Side-chain recognition between a nanobody and a bacterial SCP domain

The target is an SCP domain-containing protein from the Terrabacteria group: MLALTNAARAQGQTCGTTTFPAVGALTYNAALEQAAQGHAADMAAKNYFSHTSQDGRDFSARITATGYKWYTIGENIAAGQTTPETVVAGWLKSEGHCRNIMNGSFKELGVGYAANASSSYRTYWVQDFGAR

The starting binder is a nanobody (VHH): QVQLQESGGGLVQAGGSLRLSCAASGRTSSIDTMGWFRQAPGKEREFVAAVDLYDDNIYNADSVKGRFTISRDNAKNTVSLQMNSLKPEDTAVYYCAAGSPFSTRLDRYKYWGQGTQVTVSS

The site combines target helices carrying F59, S60, E95, G96 and R99, a strand running from Y71 to N76, and loop residues including H51, W70, N103 and S105. The starting nanobody reaches R99 with CDR1, the helices and H51 with CDR2, and mainly the strand and nearby loops with CDR3. Numbering is sequential along each chain and follows no antibody scheme.

All structures and changes in binding described here are computed, and none is measured in the laboratory. Each trial is made from the best design so far, called the reference, and is compared with it.

1. The starting design receives N57→S in CDR2 and P101→A, T104→R and R105→D in CDR3. N57 hydrogen bonds to target H51 and lies against F59, P101 touches target T72, N103 and S105, and T104 and R105 rest on target W70 and Y71, respectively. The variant underperforms in silico and is set aside. Its placement on the target is uncertain, and no single mutation can be blamed.

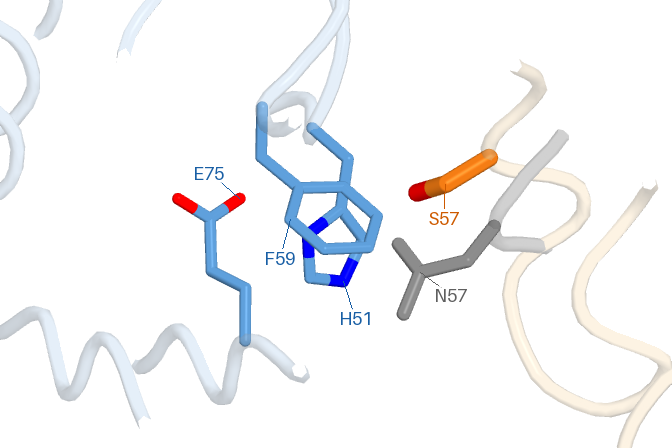
The N57→S site beside target H51, F59 and E75, with the old side chain gray, the new one orange and target residues blue. The close-ups each come from a single predicted structure, whose polar contacts are dashed; the description keeps to bonds found in a majority of the models.

2. Y54→G removes a CDR2 ring that lies across target E95, G96 and R99. Predicted affinity decreases sharply, so tyrosine stays. No reliable model of the complex emerges, but losing a broad side chain over this helix is a plausible cause.

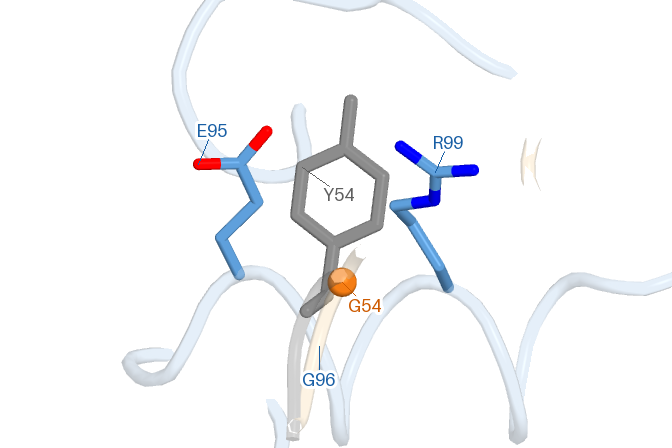
Y54→G, shown with target E95, G96 and R99.

3. F102→H alters a CDR3 residue whose ring meets target F59 and whose backbone hydrogen bonds to target T72. The variant is predicted to bind much more weakly and is dropped. Its contacts cannot be assigned with confidence. Histidine may be too polar for a place beside a phenylalanine ring.

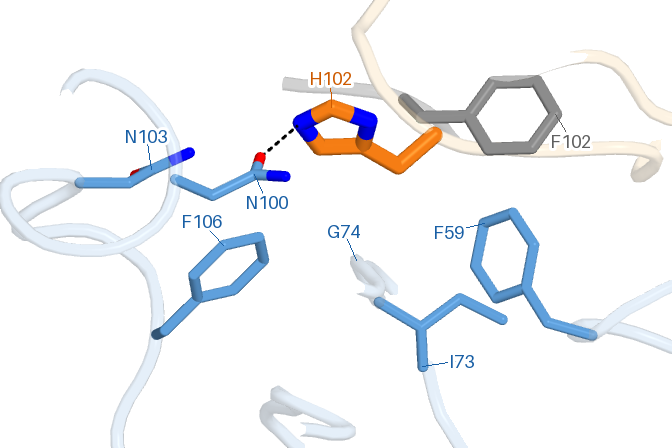
F102→H among target residues including F59, I73 and F106.

4. D32→G removes the CDR1 carboxylate that forms a salt bridge with target R99. Predicted affinity decreases, leaving the starting design as the reference. The new arrangement is uncertain, and the cost could reflect either the lost polar group or the flexibility that glycine adds to a loop.

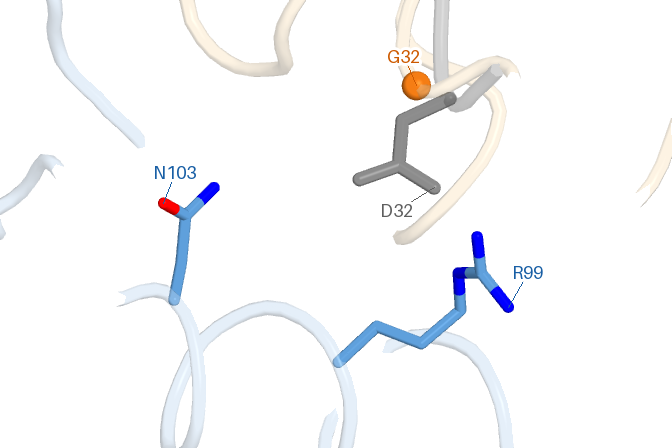
D32→G near target R99 and N103, with the variant laid onto the earlier design's pose.

5. T104→K lengthens the CDR3 side chain resting on target W70. The variant outperforms the starting design in silico and becomes the reference. K104 rests on the same tryptophan, so the contacts alone do not explain the gain, although a long, positively charged side chain may suit the electron-rich ring.

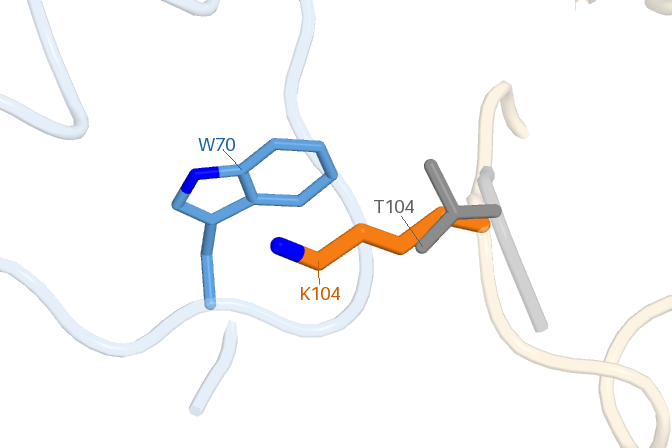
T104→K next to target W70.

6. Y59→A truncates a CDR2 tyrosine that, in the reference, only grazes target D58 and S60. Predicted affinity increases greatly, and the mutation is carried forward. Alanine is just as marginal a contact, but binder D55 gains a hydrogen bond to target N100 and binder I58 settles against target D58, while binder D32 loses its salt bridge. Removing a bulky, little-used ring may let CDR2 seat differently.

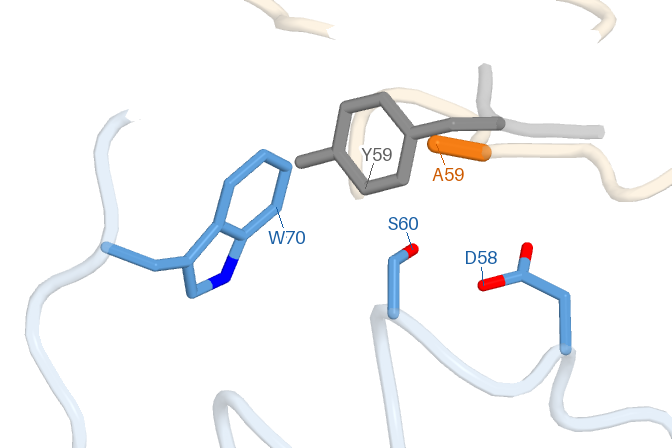
Y59→A with target D58, S60 and W70.

7. N57→I replaces an amide that lies against target H51 and F59 and hydrogen bonds to H51 and the E75 backbone. The variant is predicted to bind far worse and is discarded. Isoleucine retains only the F59 contact, and binder N60 loses its hydrogen bond to target D58. Position 57 appears to need a hydrogen-bonding group as well as packing.

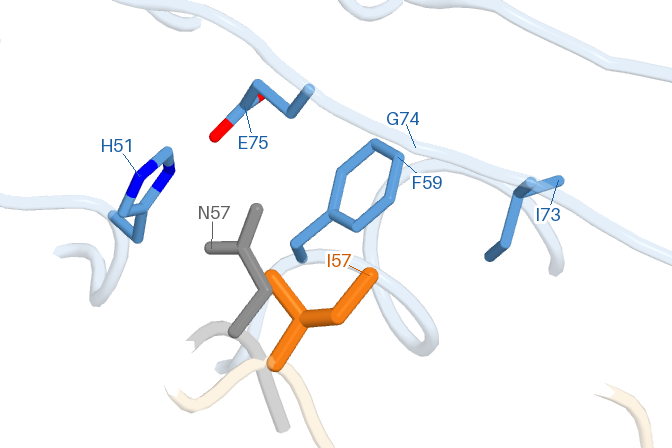
N57→I beside target H51, F59 and I73 to E75.

8. S29→D puts a charge at a CDR1 position with no persistent target contact in the reference. Predicted affinity is essentially unchanged, and serine stays. Aspartate finds no steady partner either, which probably explains the indifference. The bond from binder N60 to target D58 disappears here too, without evident cost.

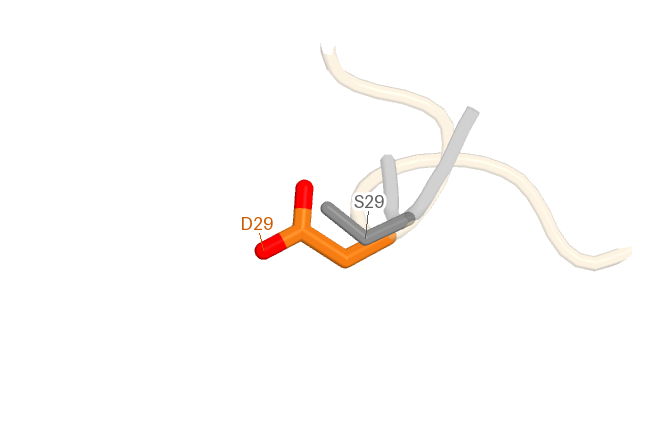
S29→D, with no target residue near enough to be drawn.

9. Y54→H, I58→R, R105→T and R108→H are made together. Y54 lies on target E95 and R99, I58 touches target D58, and both arginines rest on target Y71. The combination underperforms by a wide margin in silico and is not kept. H108 still meets Y71, but the other new side chains merely brush the target. That thinner packing probably outweighs the restored salt bridge from binder D32 and a new backbone bond from binder K104 to Y71, though the mutations cannot be judged separately.

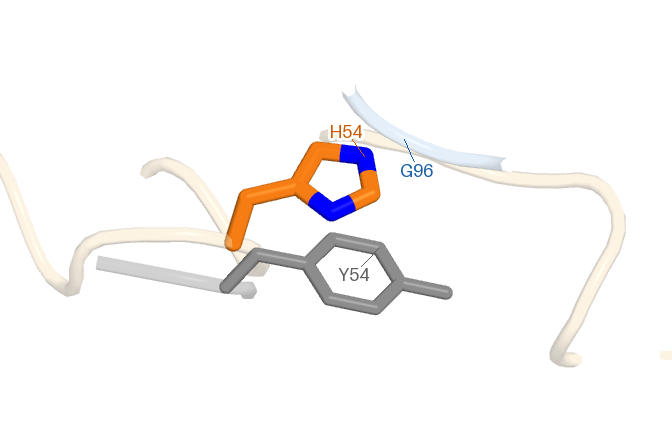
Y54→H near target G96, with the old binder laid onto the new pose.

10. D55→L replaces a CDR2 aspartate that touches target G96 and hydrogen bonds to target N100. The variant is predicted to bind more tightly and becomes the reference. Leucine covers target G96 and H97. Binder N57 trades its hydrogen bond to target H51 for one to N100 and packs against E75, while binder I58 leaves target D58. Glycine leaves the helix surface open, and a nonpolar group probably covers it at a lower desolvation cost than a carboxylate.

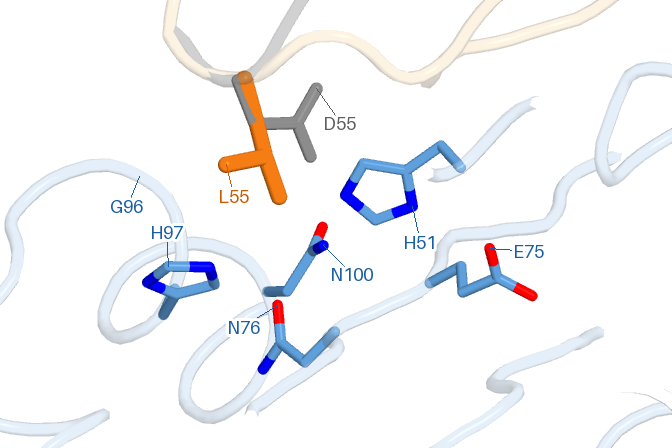
D55→L among target residues including G96, H97 and N100.

11. D32→N neutralizes a residue that now has no lasting contact with the target. The variant performs about like the reference in silico and is not adopted. N32 and the backbone of binder S29 hydrogen bond to target R99, and binder Y54 and D56 gain packing. Losses at binder N57, N60 and K65 may offset these additions.

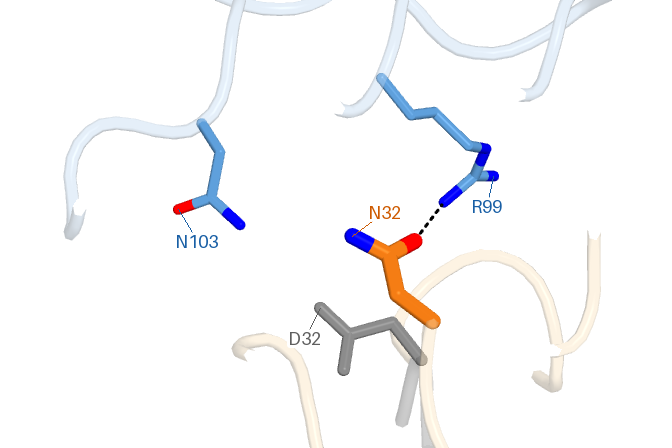
D32→N with target R99 and N103.

12. P101→A replaces a CDR3 proline that sits against target Y71, T72 and S105. Predicted affinity holds level, and the reference stands. Alanine meets target F106 instead, and CDR1 regains its bonds to target R99, but binder N57 loses its contacts with target E75 and N100. The changes seem to balance.

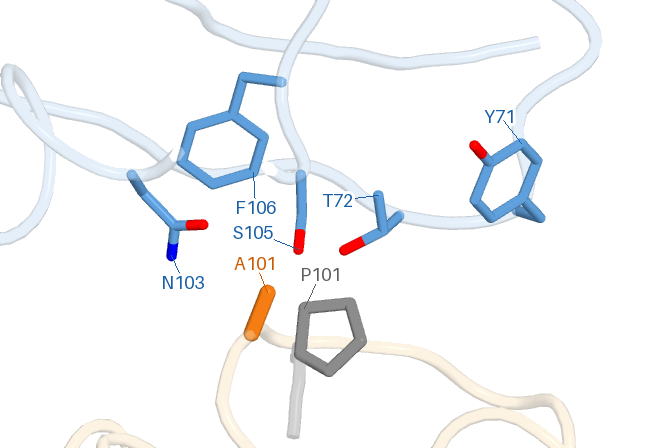
P101→A near target Y71, T72, N103, S105 and F106.

13. Y54→R exchanges a tyrosine that packs against target E95 and R99 and now also hydrogen bonds to R99. The variant is predicted to bind more weakly and is set aside. Arginine spans target E95, G96 and R99 and forms a salt bridge with E95, but brings its positive charge close to R99. Repulsion and the missing ring probably outweigh the new ion pair.

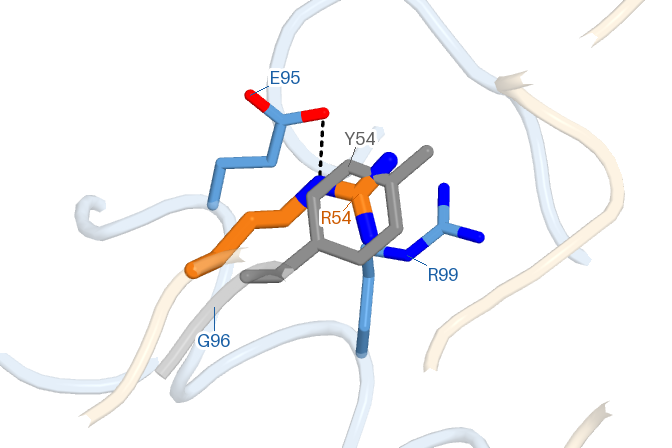
R54 replacing tyrosine in Y54→R, beside target E95, G96 and R99.

14. Y54→D puts the opposite charge in place of the same tyrosine, over target E95 and R99. Predicted affinity decreases steeply, and tyrosine is again retained. Aspartate forms a salt bridge with R99 but gives up the packing. Together with the glycine and arginine results, this suggests that covering the helix matters more than pairing with either of its charges.

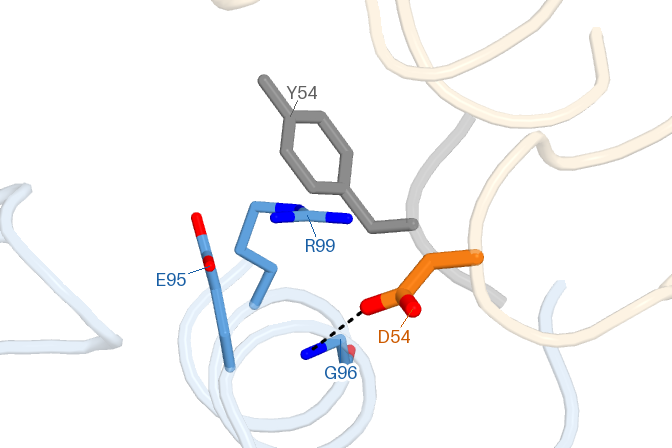
Y54→D alongside target E95, G96 and R99.

15. D56→H changes a CDR2 residue in only glancing contact with target H51. The variant is predicted to bind much worse and is dropped. Histidine makes no steady contact, while binder N57 regains its bond to target H51 but loses target E75 and N100. Similar losses are tolerated in trial 12, so the contacts do not account for a decline this large.

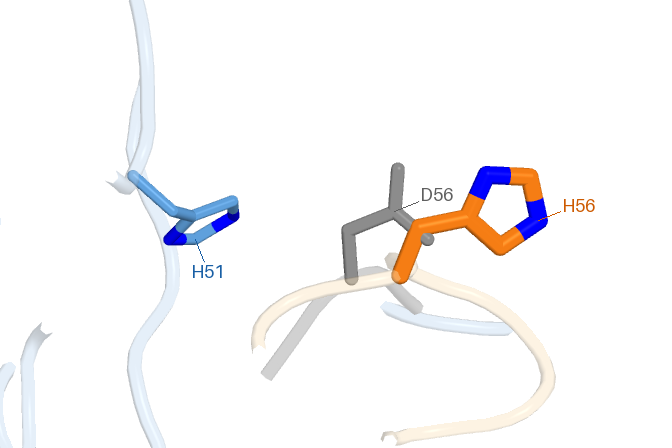
D56→H next to target H51.

16. D32→N, S100→E, P101→A and F102→I are combined. D32 and S100 have no stable partners, P101 touches target Y71, T72 and S105, and F102 packs against target F59 and I73 with a backbone bond to T72. Predicted affinity increases, and the variant becomes the reference. N32 hydrogen bonds to target R99, and E100 bonds to target S105 and, through its backbone, to target N103. A101 meets target F106, while I102 keeps the F59 contact and pairs backbone to backbone with target I73. Because D32→N and P101→A are each neutral alone, the gain may come from the other mutations or from the combination.

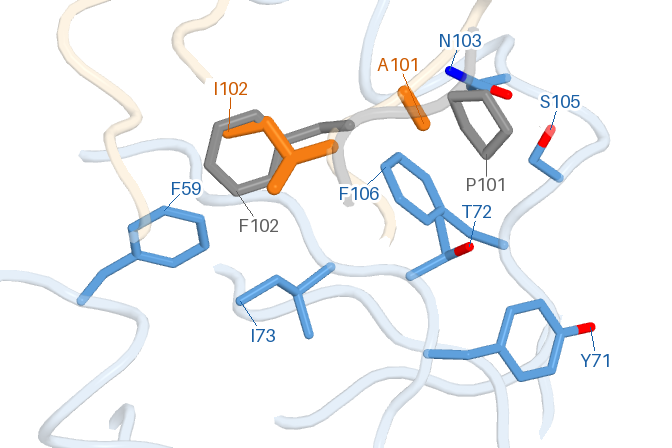
F102→I and P101→A among target residues including F59, T72, I73 and F106.

17. N57→Y enlarges a residue that now packs against target F59 and E75 and hydrogen bonds to target H51 and the E75 backbone. The variant is predicted to bind about equally well, so asparagine stays. Tyrosine lies against target H51, F59, G74 and E75 and hydrogen bonds to N100, while binder D56 loses its H51 contact. Unlike isoleucine, tyrosine offers both packing and a polar group, which may be why it is tolerated.

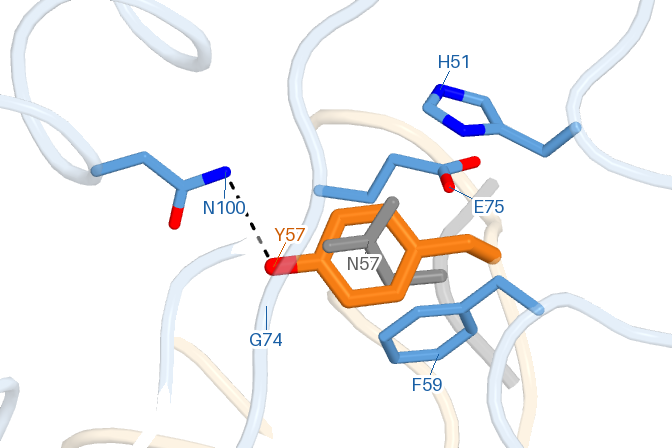
N57→Y with target H51, F59, G74, E75 and N100.

18. R108→M replaces a CDR3 arginine that rests on target Y71 and hydrogen bonds to it. Predicted affinity scarcely moves, and the reference is kept. Methionine packs against target Y71 and T72, suggesting that a long nonpolar side chain can make up for the lost charge and hydrogen bond.

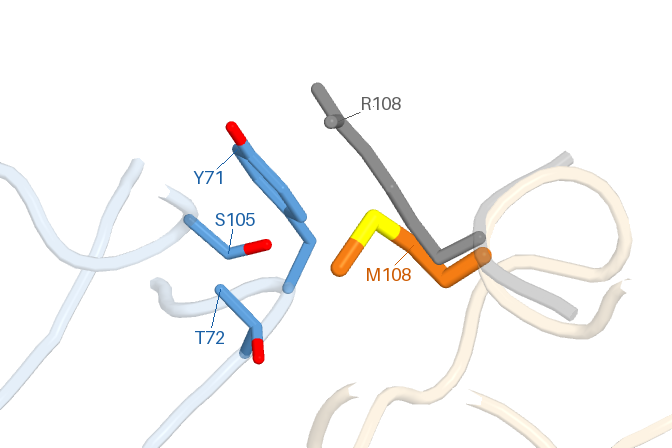
R108→M beside target Y71, T72 and S105.

The best design overall comes from trial 16 and carries D32→N, D55→L, Y59→A, S100→E, P101→A, F102→I and T104→K. It is predicted to bind far better than the starting nanobody, and its interface is modelled with confidence.

Its sequence is: QVQLQESGGGLVQAGGSLRLSCAASGRTSSINTMGWFRQAPGKEREFVAAVDLYLDNIANADSVKGRFTISRDNAKNTVSLQMNSLKPEDTAVYYCAAGEAISKRLDRYKYWGQGTQVTVSS

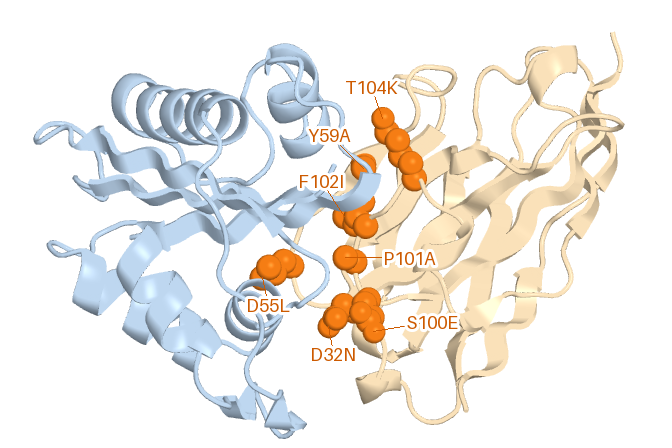
The whole final complex, with the target pale blue, the binder pale orange and the side chains that differ from the start as orange spheres.

The predictions favor a binder that covers the target helix around G96 with CDR2, using tyrosine at position 54 and a nonpolar side chain such as leucine at 55. They favor aspartate over histidine at binder position 56, for unclear reasons, and a small residue at 59. Binder position 57 suits a side chain that both packs and hydrogen bonds near target H51, F59 and E75, as asparagine and tyrosine do.

In CDR3, the favored pattern is a hydrophobic residue at 102 against target F59, lysine at 104 over target W70, and long side chains against target Y71, with no charge required at 108. Backbone bonds to the target strand accompany this pattern, and binder E100, A101 and I102 are supported as improvements only within their combination. At binder position 32, either aspartate or asparagine can face target R99. The changes to avoid are shrinking or charging 54, placing a purely aliphatic side chain at 57, and introducing histidine at 56 or 102 or glycine at 32. On this target, a new salt bridge is not predicted to repay the loss of a well-placed ring over the helix.